# Side-chain choices in a minibinder against lysine N-acyltransferase MbtK

The target is lysine N-acyltransferase MbtK from Nocardioidaceae.

Target sequence: MALTTPVLTIRDLAPSADIDLLCSWLQDDRARFWGMVEKPREEIEEIYTWLQEQPHLAAYIVEIDGDPVAMFQTWDPEVDELGTFYDRRPGDLGIHLFLADSPARKGQTKTVIDFFFETVIAKTGARRVVVEPDASNEASIVRLNDYGFKLGPVVQLPHKVAQYAFLDLS

Starting binder sequence: MALSIKRYIYNWKAAKVFEEESAKGRTIDEIYDIASDIRKELIKNGMTEEEFYQILKDMAEDPELLESYKKYGFPR

Predicted starting complex, target first:
Amino acid sequence: MALTTPVLTIRDLAPSADIDLLCSWLQDDRARFWGMVEKPREEIEEIYTWLQEQPHLAAYIVEIDGDPVAMFQTWDPEVDELGTFYDRRPGDLGIHLFLADSPARKGQTKTVIDFFFETVIAKTGARRVVVEPDASNEASIVRLNDYGFKLGPVVQLPHKVAQYAFLDLS
Amino acid sequence: MALSIKRYIYNWKAAKVFEEESAKGRTIDEIYDIASDIRKELIKNGMTEEEFYQILKDMAEDPELLESYKKYGFPR
């Protein structure tokens, strides 16, 4: 039997079709920094449907051999309120990422993030990627730093204290 | 983003309620009470009662602000 290389694919989030997946991921304490743990299914679907209607926002699902393993979101710093809290540069693109705790993702974190960058970020012409995790989310900050993000300012946002961080692509 | 998008959609909902109820001739005080569920969610996400009331007043006085909340869920 020949060994096979895992096949990565990426697709747009489809909130109605993906609602069971979204609930399984977001209604778990692992996802507490996403703020949906106590939200009913119908509200989660409404929120992500609203997101897909916003031309400056996008959400994507990465799959390994057909198994969903991550959700990535993009946001436009020139439009989004989050872009007003730091020294924005031309070519900035904001993202958020959720990595599932699934067997298919084990040991594949860098591979999945690289794939998102190669298939989505590279096509945007972005020169720098921006993230703003909760400053208390130590695990996420360590993961981002290990990937290559450099820590920037700590900022008091209306809803959280955020650790801005940047990855230069140029 | 998940936390920010909750603020944005509830601000958007507040603008929709304001527009609908203002068209019926309701006062800002009446709209404040009508929007109580929306207001409670925004307070959970860092807004104060005073800020919510001020947003309603601002939307009543500034049509461009109302349209910004209806489009983005924040002032643009």

Every structure here is a prediction, and every statement about binding is inferred from those structures, with nothing measured.

## Helix 1 and its neighbours

The first step is I9F, in the binder's helix 1, where the isoleucine rests against target residues E46, I47 and W50. Predicted binding is much stronger, and this variant becomes the working design. F9 meets the same residues, so the likely explanation is that a broad ring covers this part of the target helix more fully. Nearby, binder Y10 gains a hydrogen bond to target K39, and binder K6 no longer sits close to that lysine's like charge.

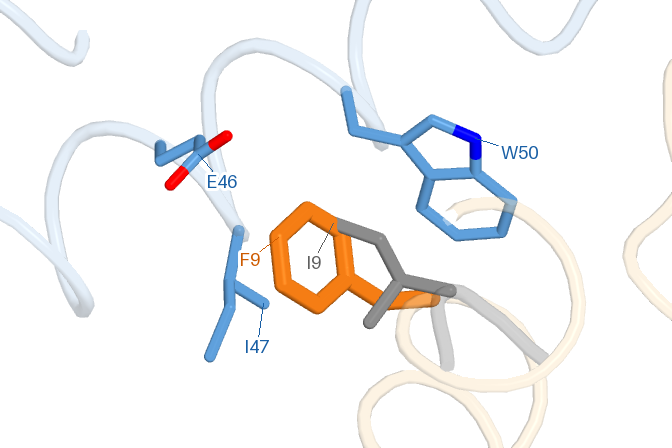
I9F beside target E46, I47 and W50, with the old side chain in gray, the new one in orange and target residues in blue. Here and below, any dashes link polar atoms that lie close in one sampled model; the discussion ignores those that don't recur across predictions.

Next comes Y8L. The binder's tyrosine lies against target W50, D80 and E81 and hydrogen bonds to D80. The model finds the variant about as likely to bind, so Y8 stays. Leucine keeps only the W50 contact, which suggests that the tyrosine's polar interactions are dispensable in this background.

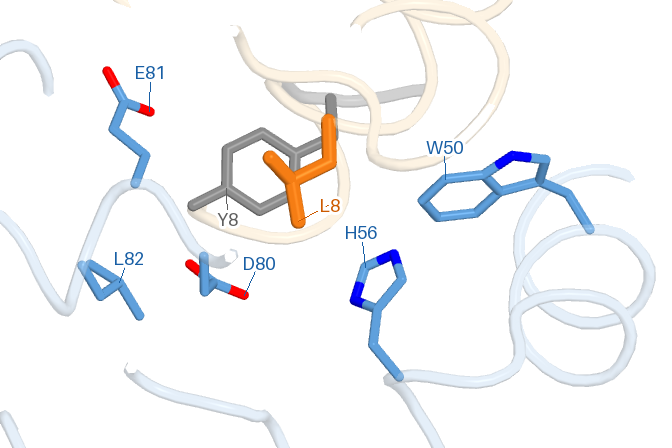
Y8L with target W50, H56, D80, E81 and L82.

K6L replaces a helix 1 lysine that touches target G35 and M36 and donates a hydrogen bond to the G35 backbone. Predicted binding is stronger, and the mutation is carried forward. L6 sits against target G35, K39 and I47. Leucine probably suits this spot because it offers I47 a nonpolar partner and brings no positive charge near K39, which seems to outweigh the lost hydrogen bond.

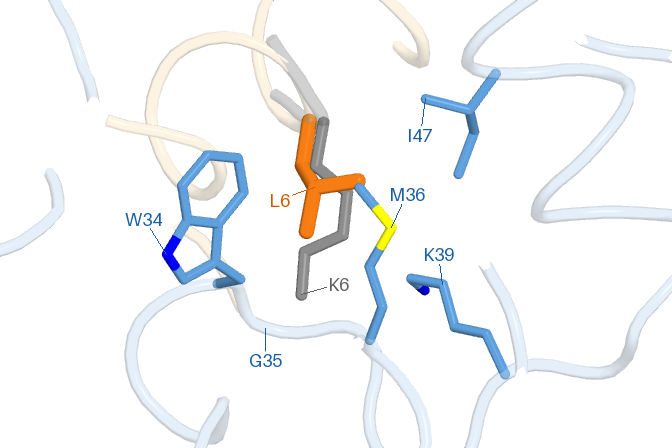
K6L with target W34, G35, M36, K39 and I47.

The following step combines R7L in helix 1, N45A in helix 2 and K71Y in helix 4. Binder R7 forms a salt bridge with target E81 and lies along P158 and H159. Binder N45 only grazes that proline and histidine, and binder K71 just reaches target Q54. By the model, the combination is less likely to bind, and it is dropped. L7 and A45 retain only faint contact with target H159, while Y71 meets target P55. Losing the salt bridge is a plausible cause, but the three effects cannot be separated.

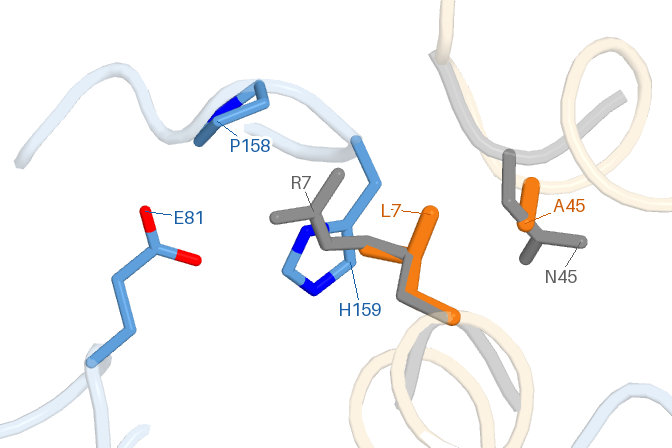
R7L and N45A with target E81, P158 and H159.

## The binder's C-terminal loop

Y72N changes a loop tyrosine that leans on target H56 and V79. Predicted binding is essentially unchanged, and the working design keeps Y72. The asparagine only skims target W50 and Q54, while binder F74 picks up contact with H56. That rearrangement may compensate for the missing ring.

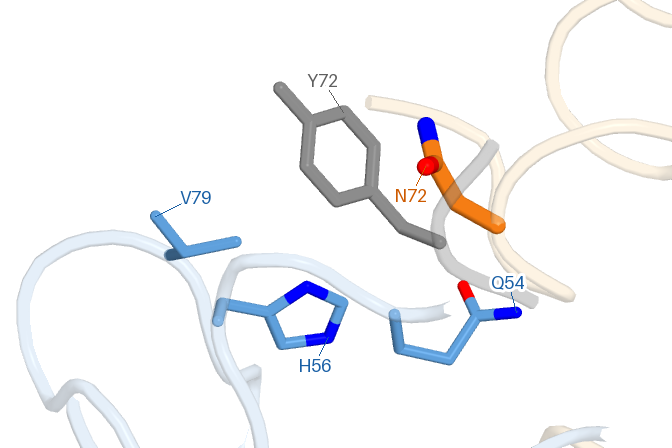
Y72N with target Q54, H56 and V79.

In the same loop, F74L replaces a ring that covers target V79, D80 and E81. The variant is neither more nor less likely to bind, by the model, so F74 remains. Leucine contacts V79 alone, suggesting that the ring's reach over the acidic residues adds little.

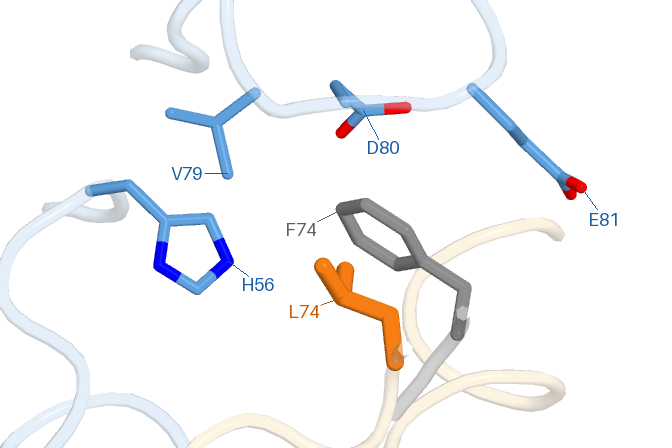
F74L with target H56, V79, D80 and E81.

## Helices 1 and 2 and adjoining loops

I5F, N45L and Y72N are now made together. In the working design, binder I5 in helix 1 has only glancing contact with target M36, I47, W50, L51, L57 and Q73. Binder N45 brushes target P158 and H159, and binder Y72 rests on target H56 and V79. Predicted binding is stronger, and all three mutations enter the working design.

F5 fits against target M36, I47, Y48, W50, L51 and Q73, whereas L45 and N72 touch the target only lightly. Better filling of a largely hydrophobic pocket is an attractive explanation, especially as Y72N alone makes no clear difference. Still, this step does not isolate I5F from the other mutations.

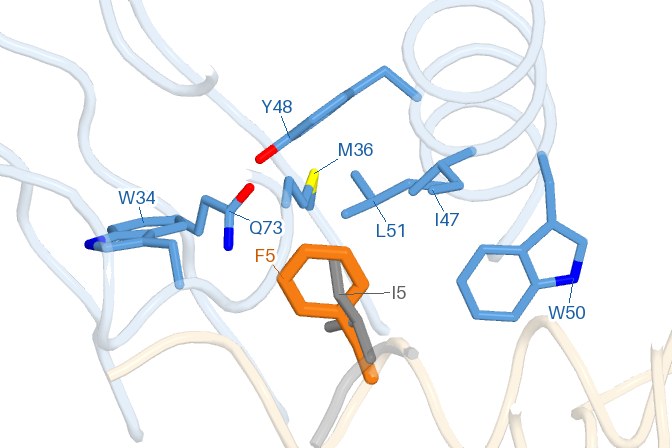
I5F with target W34, M36, I47, Y48, W50, L51 and Q73.

L45A then shortens the new helix 2 leucine, which lies just within reach of target P158 and H159. The model rates this variant less likely to bind, so L45 is kept. Alanine has only a marginal contact with H159. Elsewhere, binder L3 loses its packing against target W34, and binder L6 against target G35 and K39. The direct contacts of position 45 explain little, but leucine may help hold the binder's N-terminal segment in place.

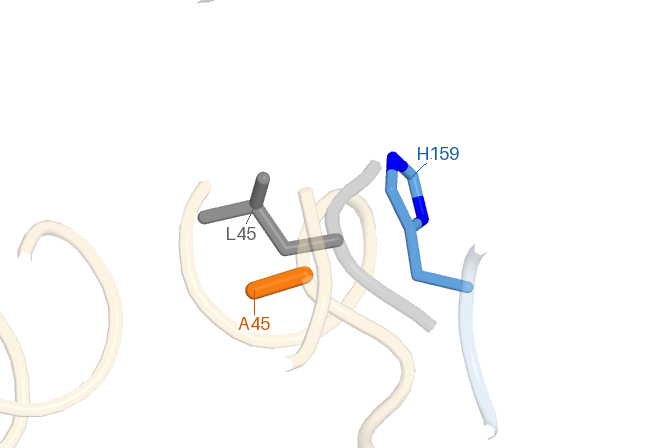
L45A with target H159.

With Y8I, the residue replaced is again the tyrosine that spans target W50, D80 and E81 and hydrogen bonds to D80. Predicted binding comes out weaker, and Y8 stays. I8 touches only W50, while binder F5 loses packing with that tryptophan and binder Y10 with target K39 and E43. The missing hydrogen bond is unlikely to be the whole story, since leucine gives it up at no apparent cost. Isoleucine's beta-branched shape may fit the helix less well, although the two mutations are made in different backgrounds.

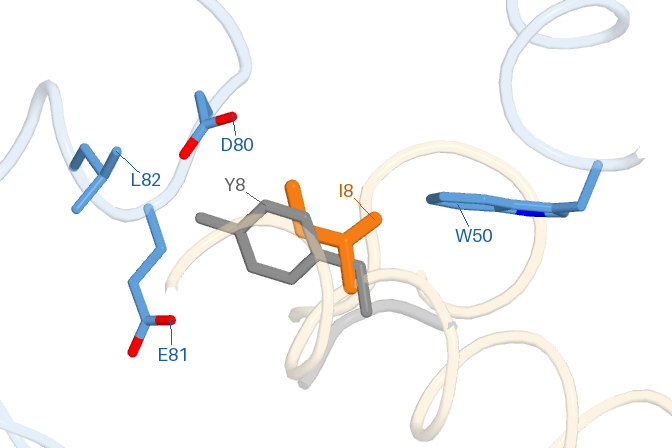
Y8I with target W50, D80, E81 and L82.

G46Q adds a side chain in the loop after helix 2, where the binder's glycine scarcely meets target P158. Predicted binding holds level, and the mutation is not adopted. Q46 lies against target H159, and binder S4 gains a backbone hydrogen bond to that histidine. These gains may be too small to matter, or may be offset by the loss of glycine's backbone freedom.

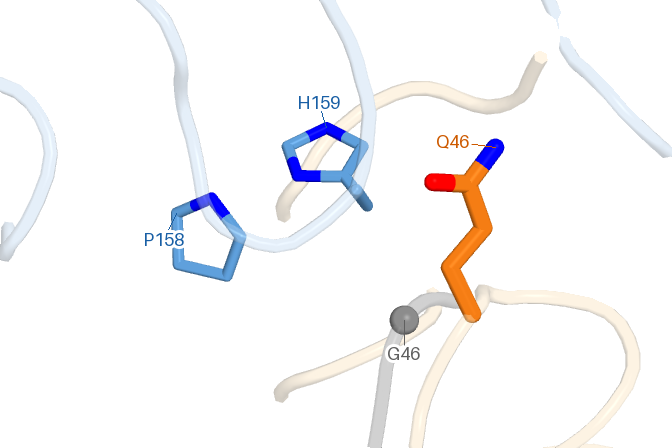
G46Q with target P158 and H159.

Back in helix 1, F5P exchanges the ring that contacts target M36, I47, Y48, W50, L51 and Q73. The result is weaker predicted binding, and the working design retains F5. Proline makes only slight contact with target W50, Q73 and H96. It probably leaves the pocket underfilled, and its constrained backbone may also alter the start of the helix.

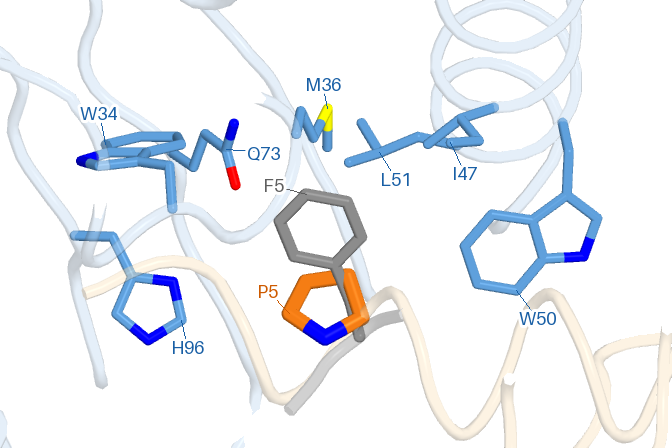
F5P with target W34, M36, I47, W50, L51, Q73 and H96.

One turn along, F9D puts a carboxylate in place of the ring lying on target E46, I47 and W50. By the model, this variant is far less likely to bind, and F9 stays. The binder shifts on the target, with D9 touching I47 and forming a salt bridge to target K39, but also sitting near the negative charge of target E43. The salt bridge apparently cannot repay that repulsion and the lost cover over W50. Across the residues tried here, a larger nonpolar surface goes with stronger predicted binding.

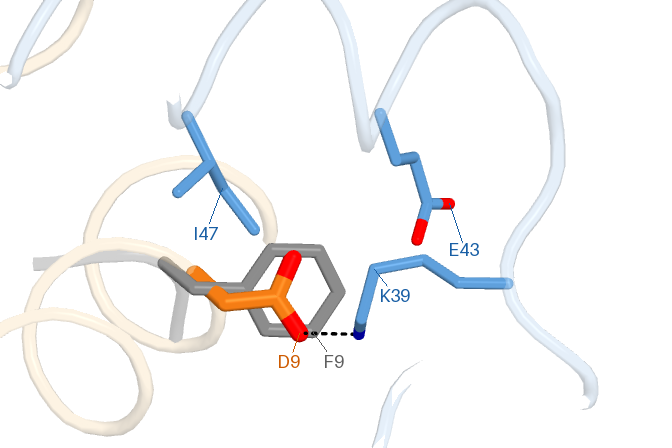
F9D with target K39, E43 and I47, the old binder laid onto the new pose.

## The loops at either end of the binder

F74L is tried again, now in a working design that carries F5, L45 and N72. Here the phenylalanine contacts target V79 and D80. Predicted binding is stronger, and L74 is carried forward.

As before, leucine touches only V79, so local contacts do not explain the gain. At the binder's other end, M1 gains a backbone hydrogen bond to target D134, L3 forms a backbone-to-backbone hydrogen bond with target W34, and K13 settles against target E46. The smaller side chain may let the whole binder seat a little differently. A mutation that is neutral in one background can evidently matter in another.

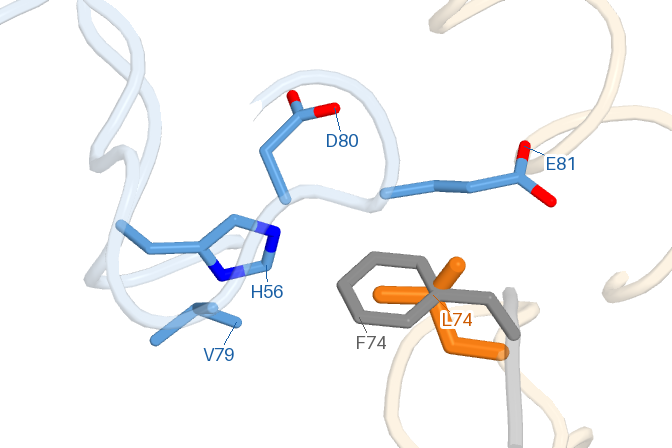
F74L with target H56, V79, D80 and E81.

L3F alters the N-terminal loop, where the binder's leucine nestles against target W34 and H96 and pairs its backbone with that of W34. The model makes binding less likely, so L3 is retained. F3 touches target W34, G35 and H159, but the H96 contact and the backbone pairing are gone. So are the backbone hydrogen bonds from binder M1 to target D134 and from binder A2 to target H159. The bulkier ring probably pushes this loop out of register.

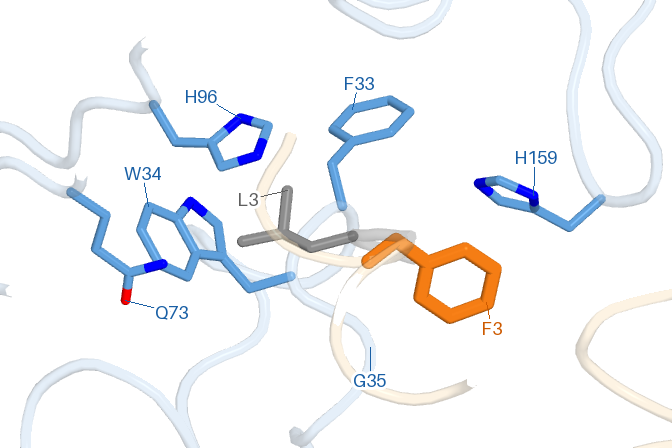
L3F with target F33, W34, G35, Q73, H96 and H159.

L74V shortens the C-terminal loop leucine that rests on target V79. There is no appreciable change in predicted binding, and L74 stays. Valine contacts target E81 instead, as does binder P75. The loop seems able to trade one modest contact for another.

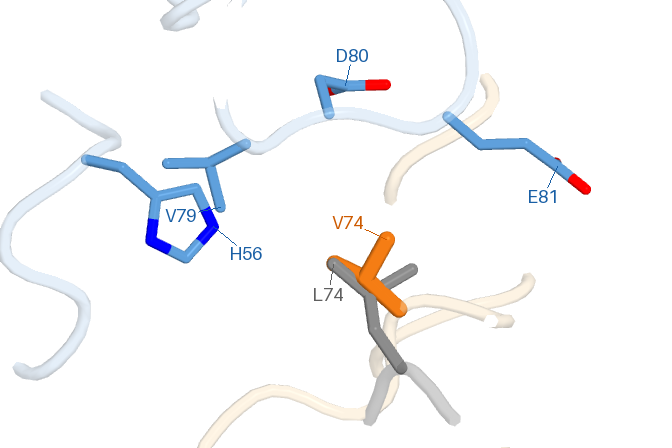
L74V with target H56, V79, D80 and E81.

## The whole interface

The best design overall carries I5F, K6L, I9F, N45L, Y72N and F74L. Its predicted binding is much stronger than that of the starting binder, and its interface is modelled with confidence.

Final binder sequence: MALSFLRYFYNWKAAKVFEEESAKGRTIDEIYDIASDIRKELIKLGMTEEEFYQILKDMAEDPELLESYKKNGLPR

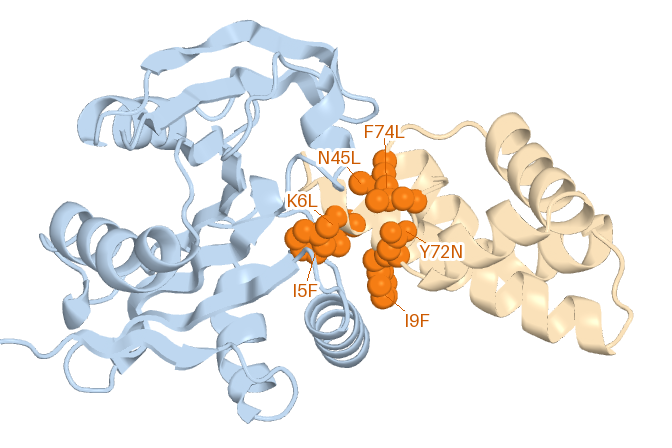
The whole final complex, with the target in pale blue, the binder in pale orange and the side chains that differ from the start as orange spheres.

The predictions favor a binder whose first helix presents a broad nonpolar face to target I47, W50 and L51. Phenylalanine at binder position 9 has the clearest support. Leucine is preferred to lysine at position 6, and phenylalanine fills the pocket at position 5, though its advantage over isoleucine is seen only alongside other mutations. Position 8 accepts tyrosine or, in the background tried, leucine, and binder W12 adds further cover over target W50.

Around this core, the favored design pairs binder R7 with target E81, binder K13 with target E46, binder E41 with target K39, and binder Y10 with target K39 and E43, although none of these is tested alone. Leucine at position 3 goes with an N-terminal backbone that hydrogen bonds to the target, and leucine is preferred to alanine at position 45 despite little direct contact. Positions 46 and 72 appear tolerant, and leucine or valine serves at 74.

The predictions argue most strongly against aspartate at binder position 9. They also disfavor proline at 5, isoleucine at 8, phenylalanine at 3, and the combination of R7L, N45A and K71Y.